# Antibody replacements against a Priestia immunity protein

The target is a contact-dependent growth inhibition system immunity protein from Priestia.

Target sequence: MSNQEMKLLRKQFKILNSFLGGIFHQDIESPESTWEEFIDEAIKDDMLILIQEIERFLETELSYQEKEEFIEENCFIYFPAINITPLKWLKQVQDELKRAVDLG

Starting antibody Fv, with each chain numbered sequentially: VH: EVQLVQSGAEVKKPGSSVKVSCKASGGTFRRLTFSWVRQAPGQGLEWMGVIFLFNDYIDYAQKFQGRVTITADESTSTAYMELSSLRSEDTAVYYCARPDHKGGRNSIYYWGQGTLVTVSS VL: NFMLTQPHSVSESPGKTVTISCTRSSGDIGRSKVQWYQQRPGSAPTTVIYRNNERPSGVPDRFSGSIDSSSNSASLTISGLKTEDEADYYCQSYERITLRHVFGGGTKLTVL

Modelled complex:
């Protein structure tokens, strides 16, 4: 997708963009340990907001490749090294958020 | 080693704009996060906004929404904060700041030296 | 969107201990990290505590930070007070997802 389209998507999905780039930044030890720290410290209201943002993103009229590109371009995770696609990883993040909300 | 060097003091008239620069050294500029914070004479610290350069995430404090613009120039390793429609109450020292490498993007750790902006008629 | 409330001023004698409070108005203080800054007159702020209770290199161990969930507050404790500790002190926290930052109003510490 173009640089202009990416900028528009970053604004449209501002909460998801801040989660991807703010939490999974370039100085993280690993995606797994970063996620463990995030979820351990997360509060229910923030998790609900993020769940809704991810759902809205998954339902948007973007192609599979465009969704993958958005996730990959806005965080510092190298997905081949953790043997998962960007989109599958994000769906797992959402599922874990839902479970954490239900347990709390 | 992180260093943040800001532009010099400015005197401005009401209704004008000011653009403060913050030149960063140490590390890759694209990886940097910048917050802008101001302090009016005799007052406390007031957060203005943040930029993540990597993914162009920008957010502003509600008080400044519509008057503040935070930008960056990768070729000069410099972040900018522009405040428009200046009033006398905008007289303050303006700081750029950023997190440490390990404290996470949610902290302010390193501070620039500050830039005094005086708004007077 | 929350506020952080600090006492306007505190004072104490050299060698004694002072505690500066920082109370969060809404949302759980324990879910975000709290930073503390020291600012001497005419100078930029410097970090004395980050991530609730960690000290940057070069900050004396007489500076400590803590969190009290029951009062929804953070505290900066300075033991063995020295005249050089006379400064303004600010707490800071943030919204985890939007990354909006909030500063406390500041506390003037006088060492008599």
């Amino acid at each position: 997708m173009s640089n202009q389209e990416m900028k528009l998507l970053r604004k449209q999905f501002k909460i998801l963009n801040s989660f991807l780039g703010g939490i999974f930044h370039q100085d993280i030890e690993s995606p797994e340990s970063t996620w463990e720290e995030f979820i351990d410290e997360a509060i229910k209201d923030d998790m609900l907001i993020l769940i809704q943002e991810i759902e809205r993103f998954l339902e948007t009229e973007l192609s599979y490749q465009e969704k993958e590109e958005f996730i990959e371009e806005n965080c510092f995770i190298y997905f081949p090294a953790i043997n998962i696609t960007p989109l599958k990883w994000l769906k797992q993040v959402q599922d874990e958020l839902k479970r954490a909300v239900d347990l709390g | 080693e992180v260093q943040l060097v800001q532009s010099g003091a400015e005197v401005k008239k009401p209704g004008s704009s000011v653009k403060v620069s913050c030149k960063a050294s140490g590390g890759t500029f694209r990886r940097l996060t910048f917050s802008w914070v101001r302090q009016a004479p005799g007052q406390g610290l007031e957060w203005m906004g943040v930029i993540f350069l990597f993914n162009d995430y920008i957010d502003y404090a509600q008080k400044f929404q519509g008057r503040v613009t935070i930008t960056a120039d990768e070729s000069t390793s410099t972040a900018y904060m522009e405040l428009s429609s200046l009033r006398s109450e905008d007289t303050a020292v303006y700081y750029c700041a950023r997190p440490d490498h390990k404290g996470g993007r949610n902290s302010i750790y390193y501070w620039g030296q500050g830039t005094l902006v005086t708004v007077s008629s | 969107n929350f506020m952080l409330t600090q006492p306007h001023s505190v004072s104490e004698s050299p060698g004694k201990t002072v505690t500066i409070s920082c109370t969060r108005s809404s949302g759980d203080i324990g879910r975000s990290k709290v930073q503390w800054y020291q600012q001497r007159p005419g100078s930029a702020p410097t970090t004395v505590i980050y991530r609730n209770n960690e000290r940057p290199s070069g900050v004396p161990d007489r500076f400590s930070g803590s969190i009290d969930s029951s009062s929804n507050s953070a505290s900066l404790t300075i033991s063995g007070l020295k005249t050089e500790d006379e400064a303004d002190y600010y707490c800071q926290s943030y919204e985890r997802i939007t990354l909006r930052h909030v500063f406390g109003g500041g506390t003037k510490l006088t060492v008599l």

All structures and binding effects here are model predictions, and experiments might show something different.

## 1. Heavy-chain Phe54→Tyr

Problem: What does heavy-chain Phe54→Tyr do in CDR-H2?

Solution: The mutant ranks far worse. Phenylalanine rests against target Asn74, Cys75 and Phe76, whereas the mutant cannot be placed reliably. The added hydroxyl may lack room or a hydrogen-bond partner.

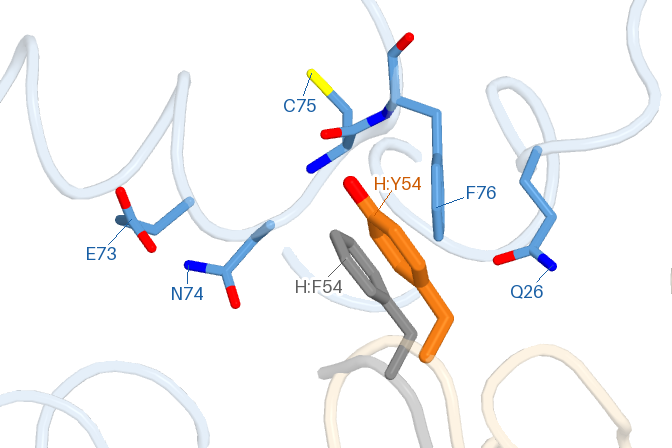
Heavy-chain Phe54→Tyr is overlaid on the parent pose near target Asn74, Cys75 and Phe76, with the old side chain gray, the new orange and target residues blue. Throughout, dashed lines are the polar contacts of just the one model drawn; a bond that most other predictions lack is treated as absent in the text.

## 2. Heavy-chain Asn55→Phe

Problem: How does heavy-chain Asn55→Phe fare in CDR-H2?

Solution: It is predicted to be very harmful. Asn55 hydrogen-bonds with target Arg10 and Asn17, partly through backbone atoms, and touches Asn74. The mutant's pose is uncertain, but losing the amide probably disrupts this network.

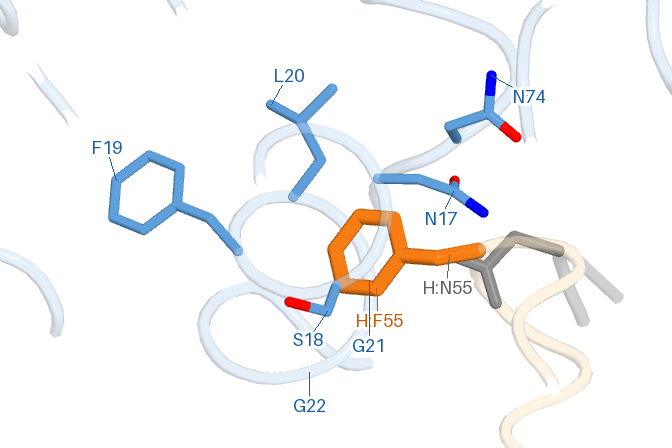
Heavy-chain Asn55→Phe is overlaid on the parent pose near target Asn17 and Asn74.

## 3. Replacements in CDR-H2 and CDR-L3

Problem: What follows from heavy-chain Tyr57→Gln, Ile58→Trp and Asp59→Tyr with light-chain Arg96→Ile?

Solution: Predicted affinity falls sharply, and no dependable pose emerges. In the parent sequence, heavy-chain Tyr57, Asp59 and, marginally, Ile58 meet target Lys14, while light-chain Arg96 meets target Phe38 and Glu41. Removing the salt bridges to Lys14 and Glu41 may contribute, but no single replacement is isolated.

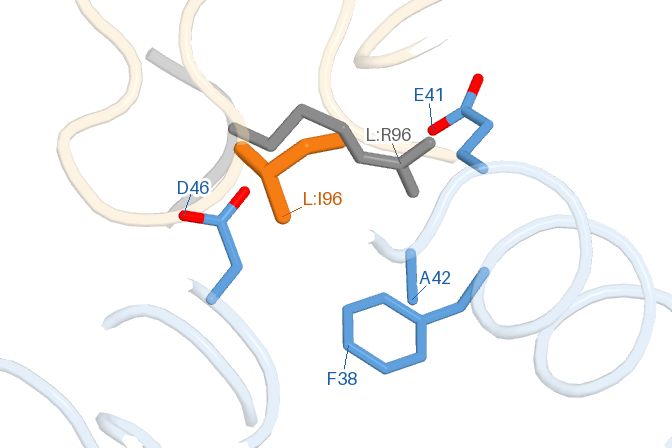
Light-chain Arg96→Ile is shown with target Phe38 and Glu41.

## 4. Replacements in CDR-H1, CDR-H3 and CDR-L3

Problem: How do heavy-chain Arg31→His, Gly104→Thr and Arg105→Asn combine with light-chain Ile97→Asp?

Solution: The mutant ranks far worse and has no trustworthy pose. Originally, heavy-chain Arg31 touches target Gln26, Gly104 grazes target His25, and Arg105 hydrogen-bonds to the target's Gly21 backbone. Light-chain Ile97 lies against target Ile15, Phe38 and Asp46, a hydrophobic and acidic setting that probably disfavors aspartate, though the other replacements may also matter.

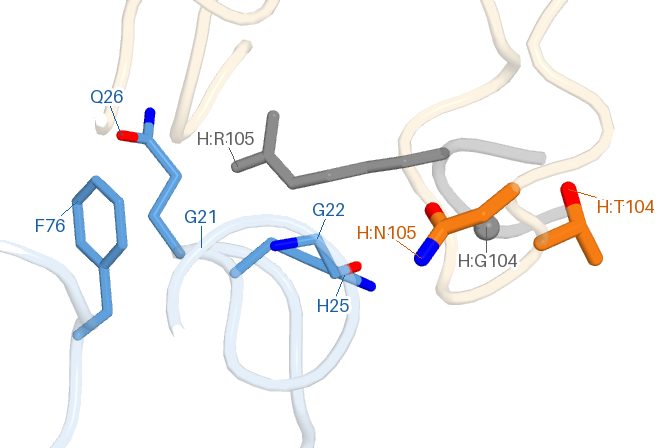
Heavy-chain Arg105→Asn and Gly104→Thr are overlaid on the parent pose near target Gly21, Gly22 and His25.

## 5. Heavy-chain Arg31→Ser

Problem: What is the effect of heavy-chain Arg31→Ser in CDR-H1?

Solution: It is predicted to be deleterious. Arginine leans on target Gln26, which serine may be too short to reach, although the mutant's placement is uncertain.

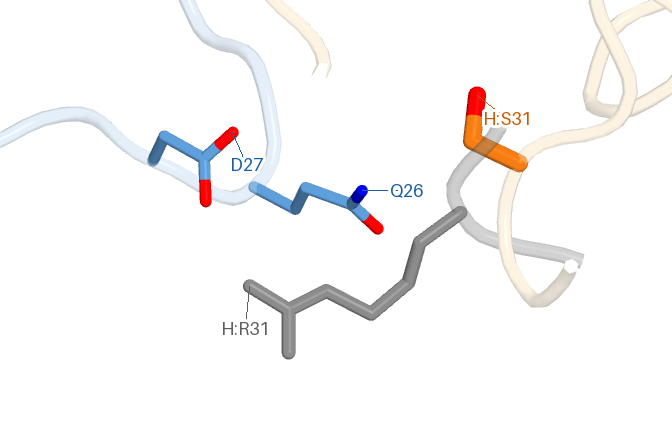
Heavy-chain Arg31→Ser is shown with target Gln26 and Asp27.

## 6. Light-chain Glu95→Arg

Problem: What does light-chain Glu95→Arg do in CDR-L3?

Solution: Predicted affinity rises sharply. Glutamate has no lasting target contact, whereas arginine forms a salt bridge with target Asp46. Reversing the charge appears to suit this acidic helix. The mutant becomes the parent sequence.

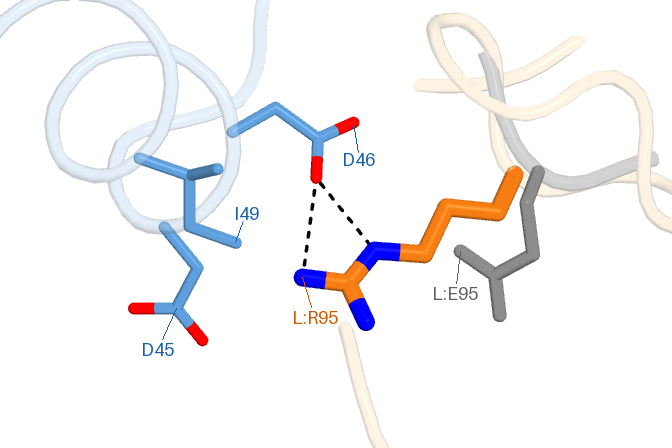
Light-chain Glu95→Arg is shown with target Asp45, Asp46 and Ile49.

## 7. Light-chain Ile97→Leu

Problem: How does light-chain Ile97→Leu fare in CDR-L3?

Solution: It ranks better and is carried forward. Leucine keeps the backbone hydrogen bond to target Ser18 and the contact with Asp46, while trading Phe38 for Ile15, Phe19 and Leu50. Branching farther from the backbone may fit this hydrophobic patch better. Light-chain Arg96 also gains a salt bridge with target Glu37.

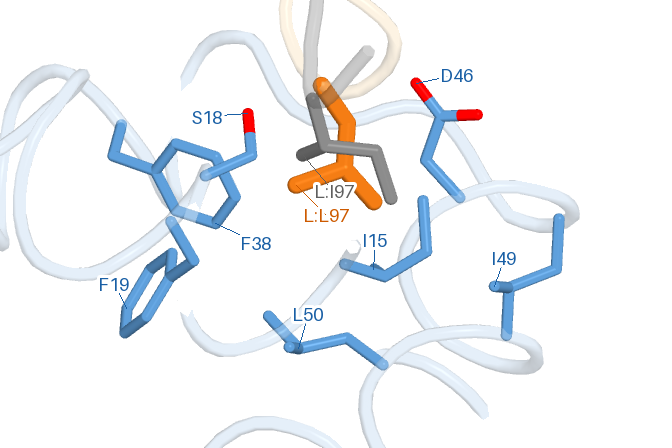
Light-chain Ile97→Leu is shown with target Ile15, Phe19, Phe38 and Leu50.

## 8. Heavy-chain Asp56→Leu

Problem: What follows from heavy-chain Asp56→Leu in CDR-H2?

Solution: Predicted affinity falls. Aspartate contacts target Lys7 and forms a salt bridge with Arg10, while leucine only brushes Arg10. This basic patch seems to prefer a negative partner.

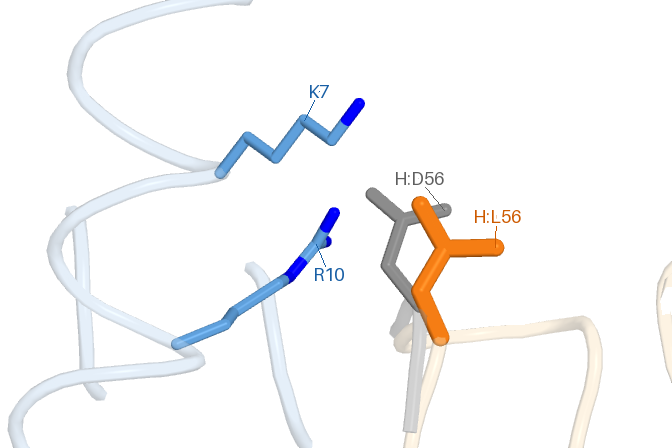
Heavy-chain Asp56→Leu is shown with target Lys7 and Arg10.

## 9. Heavy-chain Tyr57→Gln

Problem: What does heavy-chain Tyr57→Gln do alone in CDR-H2?

Solution: It is predicted to be strongly deleterious. Tyrosine lies against target Lys14 and Ser18; glutamine hydrogen-bonds to Ser18 but loses Lys14. Among other shifts, heavy-chain Ile58 loses its backbone hydrogen bond to target Lys14, and heavy-chain Asp56 gains a salt bridge with target Lys7. The new polar contacts apparently cannot replace the ring's packing.

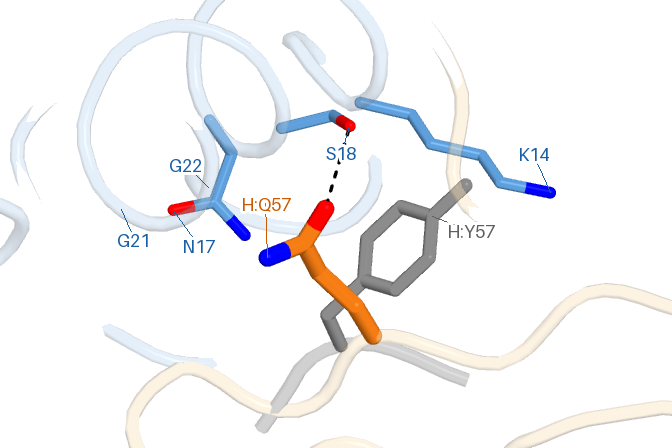
Heavy-chain Tyr57→Gln is shown with target Lys14 and Ser18.

## 10. Light-chain Arg31→Tyr

Problem: What is the effect of light-chain Arg31→Tyr in CDR-L1?

Solution: It is predicted to be neutral, so the parent sequence stays. Tyrosine still touches target Glu41 but loses arginine's hydrogen bond to the Asp40 backbone. Light-chain Arg96 also loses its bridge to target Glu37, while heavy-chain Arg31 gains contact with target Phe76. These changes may be minor or may cancel.

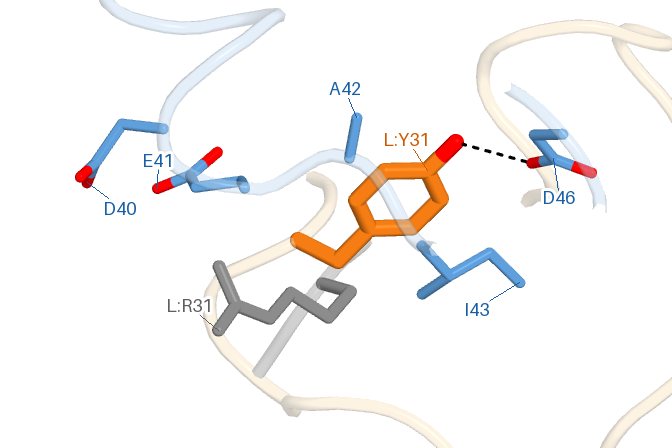
Light-chain Arg31→Tyr is shown with target Asp40 and Glu41.

## 11. Heavy-chain Phe52→Leu

Problem: How does heavy-chain Phe52→Leu fare in CDR-H2?

Solution: It is predicted to be helpful and joins the parent sequence. Both side chains touch target Gly21, so the benefit may come from neighbors settling around the smaller residue. Heavy-chain Arg31 gains a backbone hydrogen bond to target Gln26 and contact with Phe76, and heavy-chain Phe54 reaches target Glu73, although heavy-chain Asp56 loses packing against target Arg10.

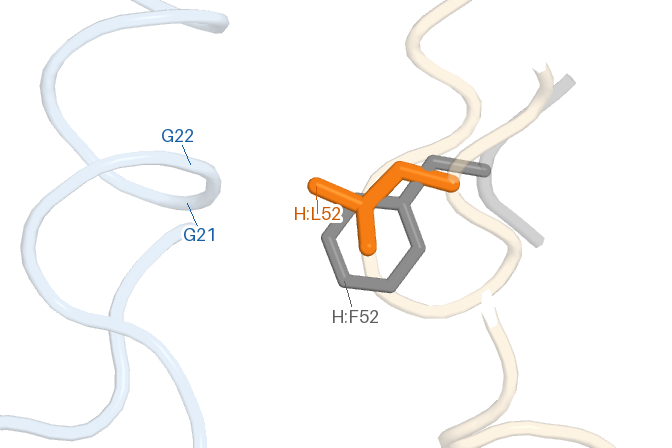
Heavy-chain Phe52→Leu is shown with target Gly21 and Gly22.

## 12. Replacements in CDR-H3 and CDR-L1

Problem: How do heavy-chain Asp100→Glu, Gly103→Arg and Arg105→Leu combine with light-chain Asp28→Ser?

Solution: The mutant ranks better, and all four replacements are kept. Only position 105 steadily touches the target, where leucine adds His25 to arginine's Gly22 contact. Elsewhere, light-chain Leu97 gains target Phe38, while heavy-chain Arg31 loses its backbone bond to target Gln26. Improved packing is plausible, but no single replacement can be credited.

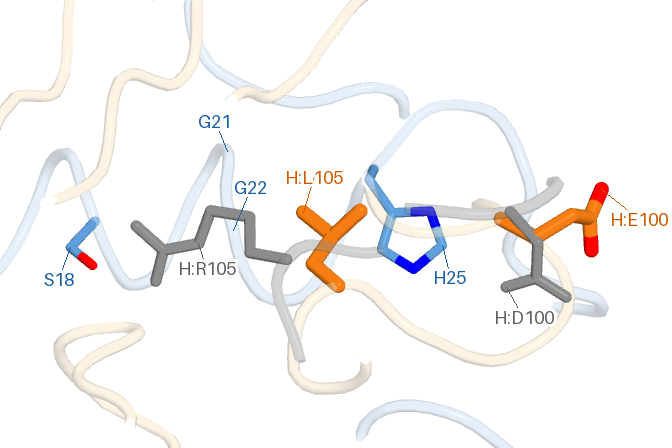
Heavy-chain Arg105→Leu and Asp100→Glu are shown with target Gly22 and His25.

## 13. Replacements in CDR-H2 and CDR-L3

Problem: What follows from heavy-chain Phe54→Thr and Asp59→Trp with light-chain Tyr94→Lys and Leu97→Tyr?

Solution: Predicted affinity falls steeply, leaving no reliable pose. In the parent sequence, heavy-chain Phe54 covers target Asn74 through Phe76, and heavy-chain Asp59 pairs with target Lys14. Light-chain Tyr94 hydrogen-bonds to target Glu41, and light-chain Leu97 occupies the hydrophobic patch. Disturbing any of these could contribute.

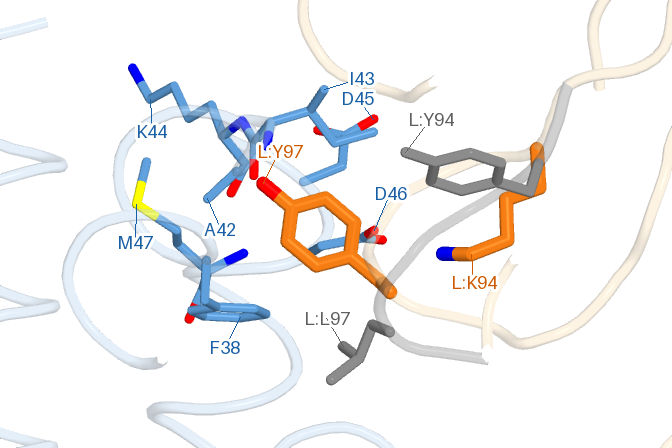
Light-chain Leu97→Tyr and Tyr94→Lys are overlaid on the parent pose near target Phe38, Ala42 and Asp46.

## 14. Heavy-chain Arg30→Ser

Problem: What does heavy-chain Arg30→Ser do in CDR-H1?

Solution: It ranks about the same and is not kept. Arginine sits near the like-charged target Arg10, while serine makes no lasting contact. Any repulsion relieved is apparently small.

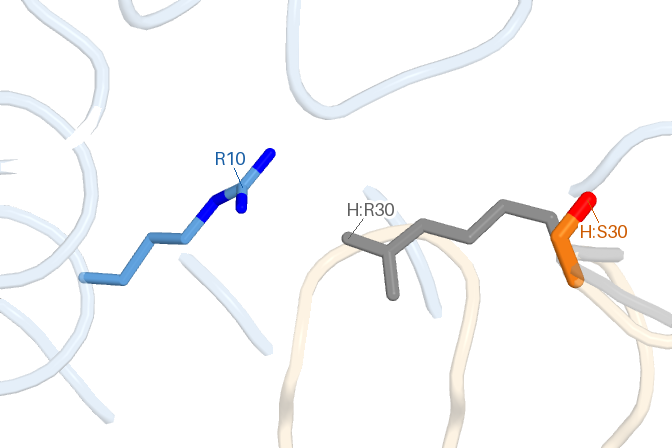
Heavy-chain Arg30→Ser is shown with target Arg10.

## 15. Light-chain Arg51→His

Problem: How does light-chain Arg51→His fare in CDR-L2?

Solution: It is predicted to be harmless but offers no gain, so the parent sequence stays. Histidine loses the salt bridge with target Glu37, but light-chain Lys33 forms one instead, which may compensate.

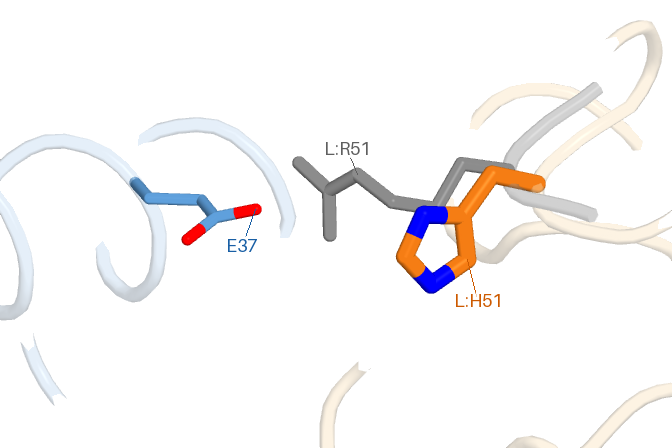
Light-chain Arg51→His is shown with target Glu37.

## What the predictions favor

Mutant 12 is the overall best and ranks far better than the start. It carries heavy-chain Phe52→Leu, Asp100→Glu, Gly103→Arg and Arg105→Leu, with light-chain Asp28→Ser, Glu95→Arg and Ile97→Leu.

Final sequence: VH: EVQLVQSGAEVKKPGSSVKVSCKASGGTFRRLTFSWVRQAPGQGLEWMGVILLFNDYIDYAQKFQGRVTITADESTSTAYMELSSLRSEDTAVYYCARPEHKRGLNSIYYWGQGTLVTVSS VL: NFMLTQPHSVSESPGKTVTISCTRSSGSIGRSKVQWYQQRPGSAPTTVIYRNNERPSGVPDRFSGSIDSSSNSASLTISGLKTEDEADYYCQSYRRLTLRHVFGGGTKLTVL

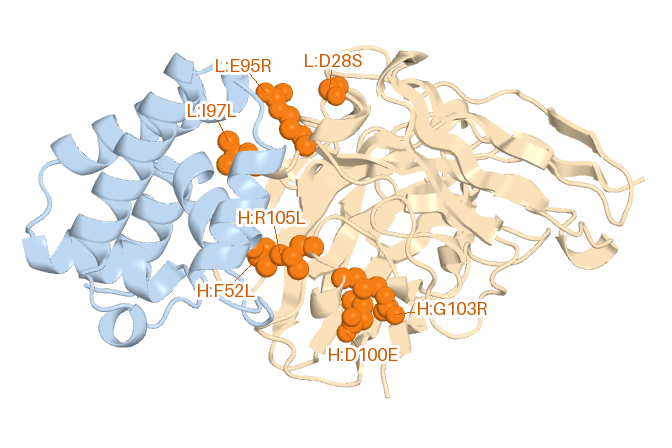
The final complex shows the target in pale blue and the binder in pale orange, with side chains that differ from the start as orange spheres.

On the light chain, the predictions favor positive charge facing the target's acidic residues, most clearly Arg95 opposite target Asp46, alongside Arg96 opposite target Glu41. At position 97 they favor leucine against the target's Ile15, Phe19, Phe38 and Leu50.

On the heavy chain, they favor Asp56 opposite target Arg10; Asp59 similarly pairs with target Lys14 but is never tested alone. They also favor aromatic packing from Phe54 and Tyr57, hydrogen bonding from Asn55, a long arginine at 31 and leucine over phenylalanine at 52.

Heavy-chain position 30 and light-chain positions 31 and 51 tolerate the replacements tried. The changes to avoid, by these predictions, are an added hydroxyl at heavy-chain 54, hydrophobic residues at 55 or 56, loss of the ring at 57, and replacing several established contacts at once.